Target, a DUF5640 domain-containing protein from Idiomarinaceae: MKSYNYLLMAAVSLFGLSACSDGPGELEGKWQIDNAIFKSTVIYRDGEEETMGIISPVSYRHEGNDVYVTYESGLMEGHTIRYTQVNTDEFQFEGGTLKRIE

Starting nanobody: EVQLLESGGGEVQPGGSLRLSCAASGFTISTSVMSWYRQAPGKQREWVSVIGVKGRTEYAESVKGRFTISRDNAKNTLYLQMSSLRAEDTAVYYCAKLVGPVFSLGLIYWGQGTLVTVKP

This is the structural model for those sequences.
Amino acid sequence: MKSYNYLLMAAVSLFGLSACSDGPGELEGKWQIDNAIFKSTVIYRDGEEETMGIISPVSYRHEGNDVYVTYESGLMEGHTIRYTQVNTDEFQFEGGTLKRIE
Amino acid sequence: EVQLLESGGGEVQPGGSLRLSCAASGFTISTSVMSWYRQAPGKQREWVSVIGVKGRTEYAESVKGRFTISRDNAKNTLYLQMSSLRAEDTAVYYCAKLVGPVFSLGLIYWGQGTLVTVKP
């Protein structure tokens, strides 16, 4: 039984309940990045972004139709992308468009 | 409108030095991930250096120890100090602003470029 592990994880979650960052919301999933030069894939999950097989910790902030993704560690810490939802399967941002693959 | 204007390129002898500048407008350079890329004739554009929002820097292995990326936030200007230049450094150098996920080259605003020629 892993009760102590669950208690530690639950305790961390309980201490963070009032200050938890948002999840990815409608941005969750696998997306094709579409712009004029290059096509690639990005995956957004709770607390994480995956691109080219590299996982980076991120946080999300929601304002209306906008989702702001901020890198939380490493060289890119503080880099923030503003995604604006166009519809269920499409976001736009400064560098192009996310089109849902699923 | 985001604009990036590179300058400071020119001809130089092997072992020489140049400082490239990139004047930025339409955004604040200090809150952006900024990089330098270069493209030699007949080659793909390649990453050279990056400076993050928090000021951390990284360099391609081929230029590490010879090139230094920096910025002047008051002038909204990015720099690349190049030293110990070699013929293989001959390229058009581009200032770039990251606008999307990392590792996606097409998610970058590009300047018009400045040519650096290191004589053989």

The site spans target strands bearing Ile33, Phe38, Thr51, His79 and Ile81, and loops bearing Met52, Leu75, Met76, Phe93 and Glu94. The nanobody meets this largely hydrophobic surface with all three binding loops, chiefly CDR3.

All structures and shifts in binding here are computed, with no measurement to confirm them. Numbering runs sequentially along each chain, and residues belong to the nanobody unless marked as the target's. Each variant is built from and compared with the reference, the best design so far.

## Variant 1

Val53 in CDR2 touches target Gly78, and Pro101 in CDR3 nestles against target Ile33, Ile81 and Phe93. What follows from changing Val53 to Lys and Pro101 to Asn?

Prediction: The variant ranks far lower, and no reliable binding pose emerges. Polar asparagine may suit that hydrophobic patch poorly, though the lysine could also be responsible.

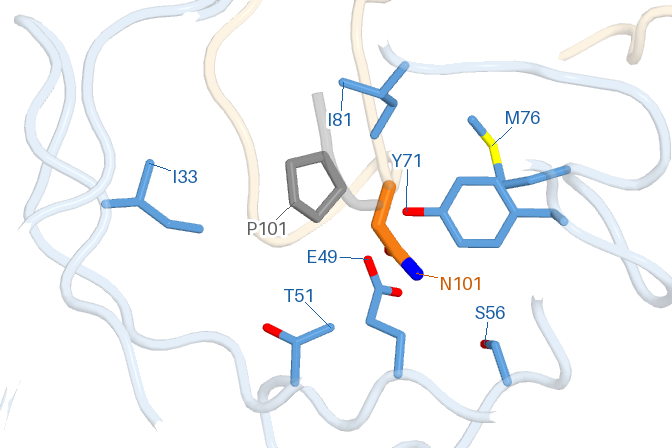
Pro101 to Asn near target Ile33 and Ile81, with the old side chain gray, the new one orange and target residues blue. Throughout, dashed lines are the polar contacts of just the one model drawn; the text follows the consensus of the predictions, so the two can differ.

## Variant 2

In CDR3, Val102 touches target Tyr71 and Met76, its backbone hydrogen bonding to the tyrosine, while Ser104 grazes target Ile33, Ser40 and Thr51. How do Val102 to Ile and Ser104 to Thr fare?

Prediction: The ranking is about level, so the reference stays. These conservative changes preserve the contacts, adding only a faint one between Thr104 and target Phe38.

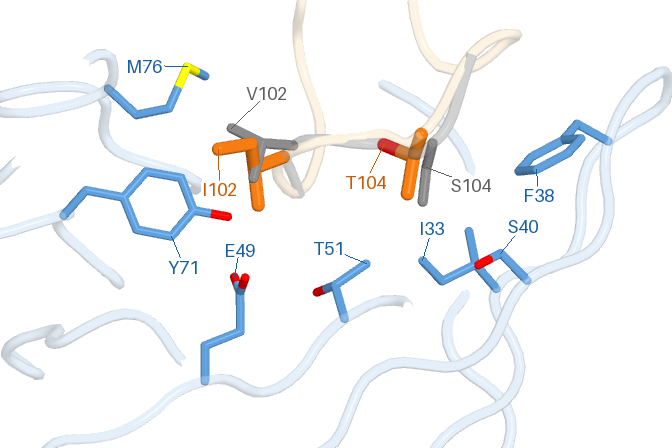
Val102 to Ile and Ser104 to Thr near target Phe38, Tyr71 and Met76.

## Variant 3

Leu98 in CDR3 rests on target His79, and Val102 on target Tyr71 and Met76. What about Leu98 to Asn with Val102 to His?

Prediction: The pair is predicted to strengthen binding and is carried forward. Both new residues only skim the target, but their neighbours rearrange. Pro101 takes over the backbone hydrogen bond to target Tyr71 and leaves target Phe93, Phe103 trades target Ile54 for Leu75, and Leu105 reaches target Met52. The benefit may come from this reseating of the loop.

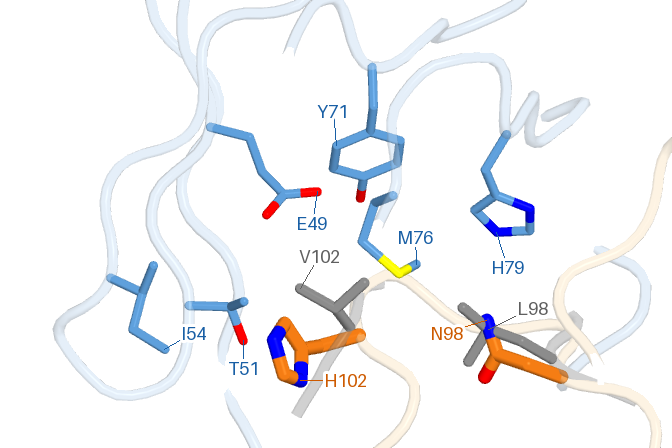
Leu98 to Asn and Val102 to His near target Thr51, Met76 and His79.

## Variant 4

In CDR3, the Gly100 backbone hydrogen bonds to target His79, and Leu105 touches target Met52. What do Gly100 to Glu and Leu105 to Phe do?

Prediction: They are predicted to weaken binding greatly, leaving the pose uncertain. A charged side chain may not fit where glycine has none, although its effect is not isolated.

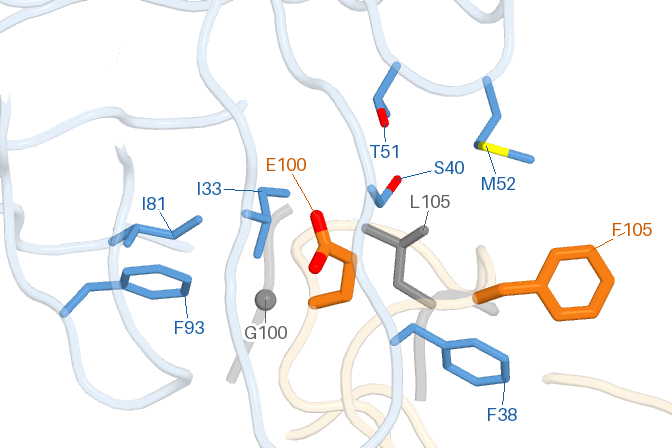
Gly100 to Glu and Leu105 to Phe near target Met52, Ile81 and Phe93.

## Variant 5

Glu58 in CDR2 lies against target Leu75, and Val99 in CDR3 against target Glu94 and Gly95. Where do Glu58 to Val and Val99 to Gln leave the design?

Prediction: It ranks far lower. Neither new residue holds a steady contact, Lys97 loses its salt bridge to target Glu94, and Leu107 leaves target Ile33. Glutamine may unsettle this stretch of CDR3.

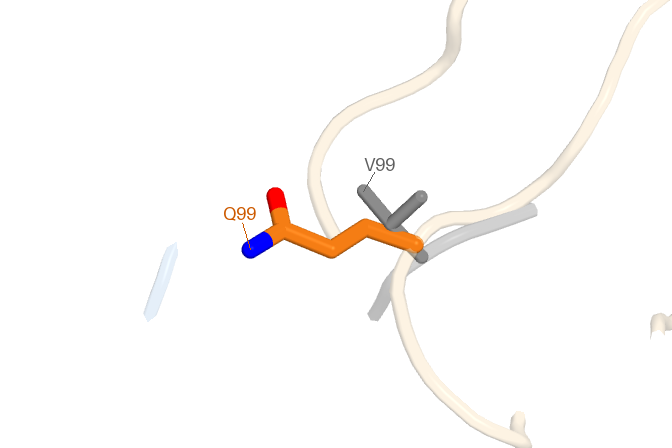
Val99 to Gln, with the old binder laid onto the new pose and no target residue close enough to draw.

## Variant 6

Val33 in CDR1 touches target Met76 and His79, and the Gly100 backbone bonds to that same histidine. What happens with Val33 to Trp and Gly100 to Glu?

Prediction: This variant is predicted to bind much more weakly and has no dependable pose. Both changes add bulk near target His79, so crowding is plausible.

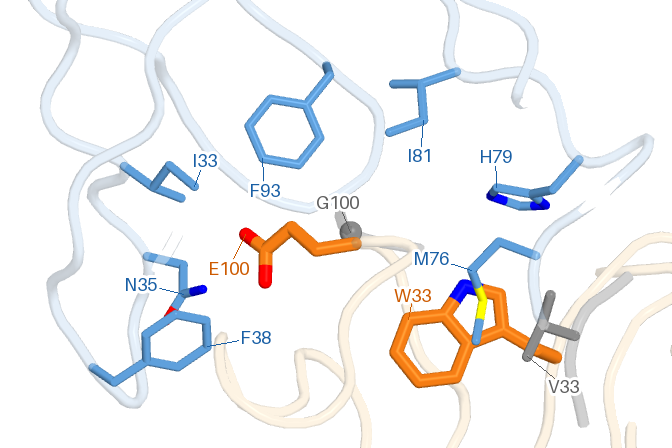
Val33 to Trp and Gly100 to Glu near target Met76, His79 and Ile81.

## Variant 7

Thr31 in CDR1 makes no lasting contact, while His102 brushes target Thr51, Ile54 and Met76. What comes of Thr31 to Asp and His102 to Val?

Prediction: The variant ranks lower. Asp31 remains unengaged and Val102 settles against target Thr51 and Met52, so the contacts do not explain the drop.

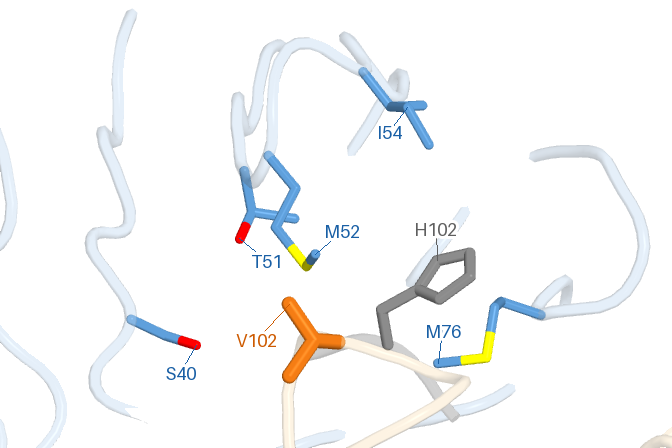
His102 to Val near target Thr51, Met52 and Ile54.

## Variant 8

Within CDR3, Val99 meets target Glu94 and Gly95, and Phe103 meets target Leu75. How do Val99 to Leu and Phe103 to Trp compare?

Prediction: The variant is predicted to bind more tightly and becomes the reference. Leu99 adds a hydrogen bond between its backbone and that of target Gly95, and Trp103 covers target Leu75 and Met76. His102 gains contact with target Met76, and Leu105 with target Phe38 and Thr51. Fuller packing probably outweighs Leu107 leaving target Ile33 and Tyr109 leaving target Glu94.

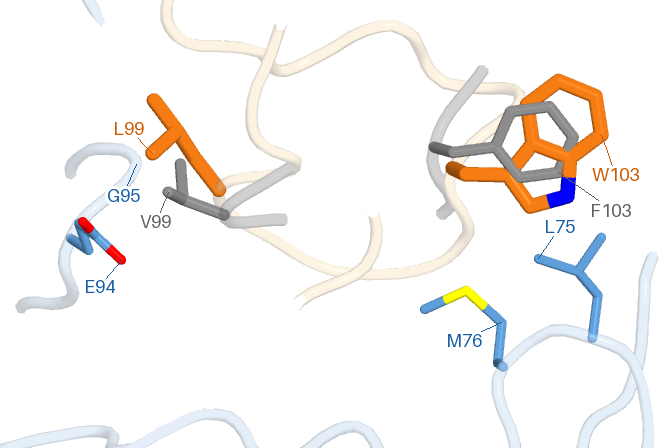
Val99 to Leu and Phe103 to Trp near target Leu75, Met76, Glu94 and Gly95.

## Variant 9

Pro101 now sits among target Ile33, Val42 and Ile81, while Leu107, further along CDR3, touches target Phe38, Phe93 and Gly95. What about Pro101 to Ile with Leu107 to Asn?

Prediction: The ranking is far lower, with no trustworthy pose. Losing proline's rigidity, leucine's hydrophobic contact or both could account for it.

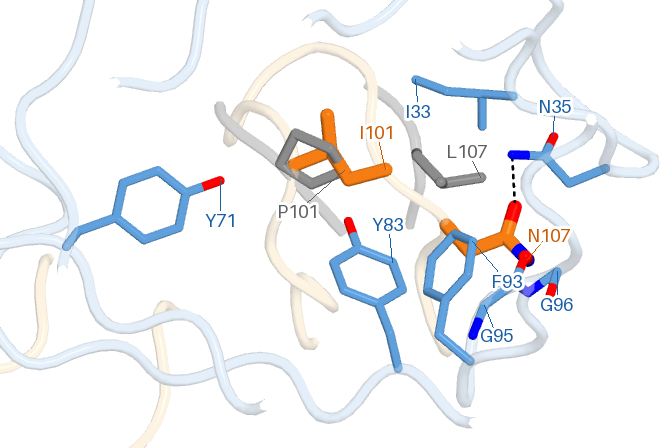
Pro101 to Ile and Leu107 to Asn near target Ile33, Phe93 and Gly95.

## Variant 10

Asn98 now hydrogen bonds to target His79, and Leu99 lies on target Glu94 and Gly95. What is the effect of Asn98 to Leu and Leu99 to Val?

Prediction: Restoring these starting residues is predicted to weaken binding. Leu98 touches target Met76 and His79, and Val99 keeps leucine's neighbours, but both positions lose their hydrogen bonds. That may be the cost, though other contacts also shift.

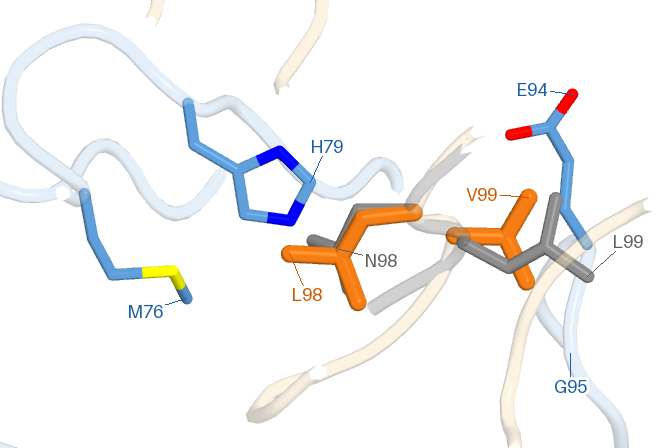
Asn98 to Leu and Leu99 to Val near target His79 and Gly95, with the old binder laid onto the new pose.

## Variant 11

Gly52 in CDR2 just reaches target Leu75, and Ser104 skims target Met52 and Ile54. How do Gly52 to Arg and Ser104 to Tyr fare?

Prediction: The variant ranks much lower and cannot be placed reliably. Either large side chain might crowd the interface.

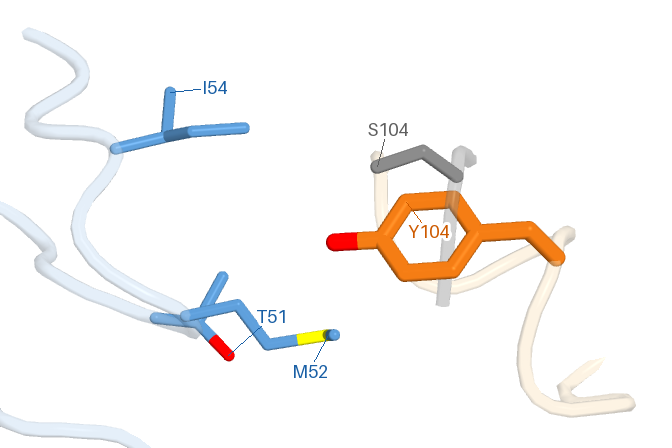
Ser104 to Tyr near target Thr51, Met52 and Ile54.

## Variant 12

Pro101 contacts target Ile33, Val42 and Ile81, while Ser104 lies loosely beside target Met52 and Ile54. What follows from Pro101 to Glu and Ser104 to Asp?

Prediction: The changes are predicted to weaken binding sharply, and no convincing pose remains. Burying negative charge against hydrophobic residues is probably costly.

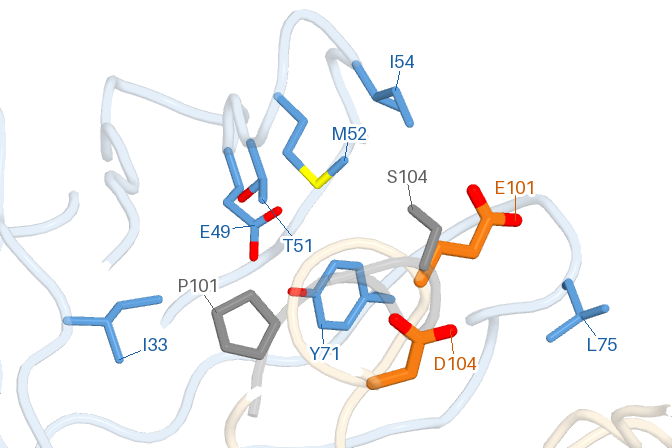
Pro101 to Glu and Ser104 to Asp near target Ile33, Glu49 and Met52, with the variant laid onto the reference pose.

## Variant 13

Pro101 occupies the same patch, and His102 rests on target Thr51, Ile54 and Met76. What do Pro101 to Met and His102 to Tyr bring?

Prediction: The design ranks far lower. Met101 touches target Ile33 and Phe93 but misses target Val42 and Ile81, while Tyr102 loses target Thr51. Hydrophobicity alone may not replace proline's shape, though tyrosine could share the blame.

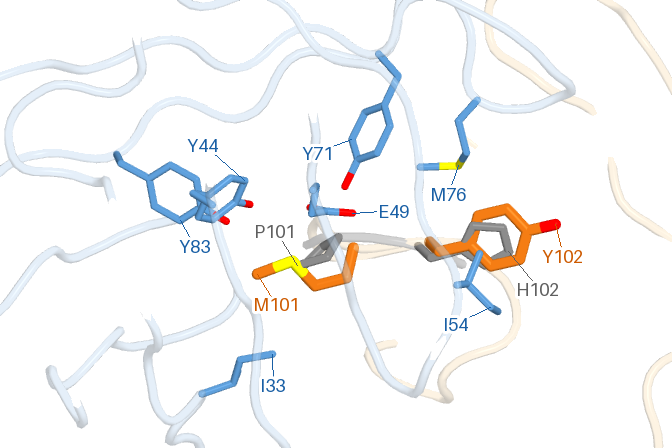
Pro101 to Met and His102 to Tyr near target Ile33, Ile54 and Met76.

## Variant 14

Glu58 leans on target Leu75, and Ser104 grazes target Met52 and Ile54. What happens with Glu58 to Ala and Ser104 to Arg?

Prediction: The variant ranks higher and becomes the reference. Ala58 scarcely reaches target Leu75, while Arg104 lies against target Met52. Arginine's long, flexible chain may add useful packing, and removing a charge beside the leucine may also help.

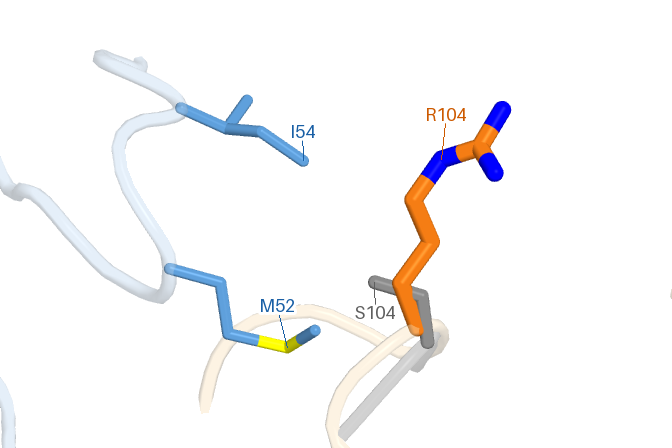
Ser104 to Arg near target Met52 and Ile54.

## Variant 15

Val33 touches target Met76 and His79, and Leu107 meets target Phe38, Phe93 and Gly95. What about Val33 to Tyr with Leu107 to Met?

Prediction: This design is predicted to bind far more weakly, its pose unresolved. As in variant 6, an aromatic ring may be too large at position 33, but neither variant tests that alone.

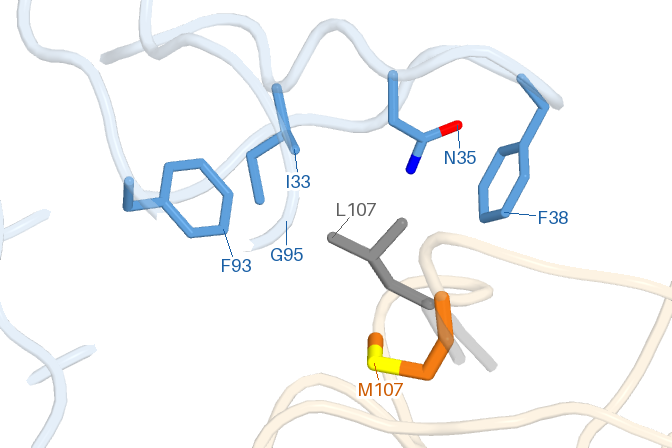
Leu107 to Met near target Phe38, Phe93 and Gly95.

## Variant 16

In CDR2, Val50 presses on target Leu75, which Thr57 only brushes. What comes of Val50 to Ile and Thr57 to Ser?

Prediction: The variant ranks far lower. Both positions keep their contacts, so nothing local explains the fall. Leu105 loses target Thr51 and Leu107 loses target Gly95, perhaps reflecting a shift in how the nanobody sits.

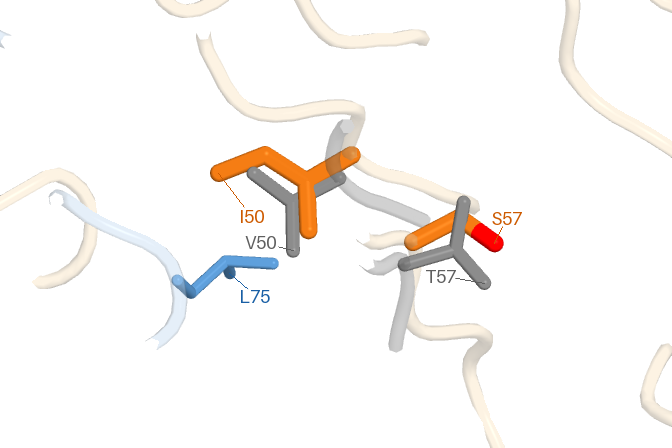
Val50 to Ile and Thr57 to Ser near target Leu75.

## What this target wants

The best design overall is variant 14: EVQLLESGGGEVQPGGSLRLSCAASGFTISTSVMSWYRQAPGKQREWVSVIGVKGRTAYAESVKGRFTISRDNAKNTLYLQMSSLRAEDTAVYYCAKNLGPHWRLGLIYWGQGTLVTVKP

It carries Glu58 to Ala, Leu98 to Asn, Val99 to Leu, Val102 to His, Phe103 to Trp and Ser104 to Arg. It ranks far higher than the start, with a confidently modelled interface.

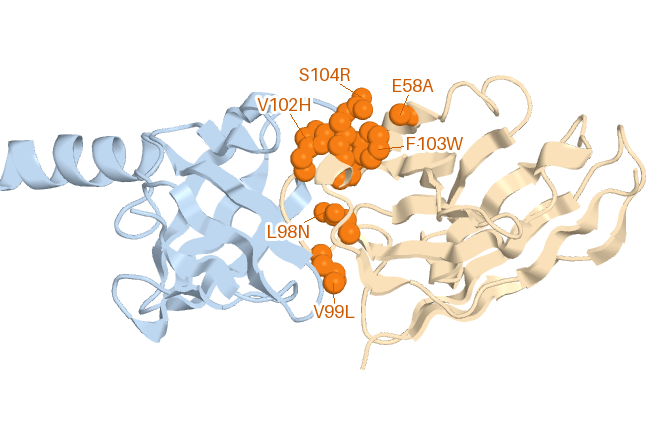
The final complex, with the target pale blue, the nanobody pale orange and side chains that differ from the start as orange spheres.

The predictions favor a CDR3 spread across the hydrophobic surface: compact Pro101 on target Ile33, Val42 and Ile81, aromatic Trp103 on target Leu75 and Met76, and aliphatic Leu105 and Leu107 around target Phe38. Leu99 adds packing on target Glu94 and Gly95, His102 on target Thr51 and Ile54, and Arg104 on target Met52. As polar anchors, Asn98 and the Gly100 backbone hydrogen bond to target His79, while Lys97 and Arg56 form salt bridges with target Glu94 and Glu77, respectively. Outside CDR3, the favored design has small side chains at Val33, Val50 and Ala58.

Because the changes come in pairs, preferences at single positions remain inferences. With that caution, the predictions argue against replacing Pro101, putting glutamate at 100, making 99 or 107 polar, and adding bulk at 33, 50 or 52.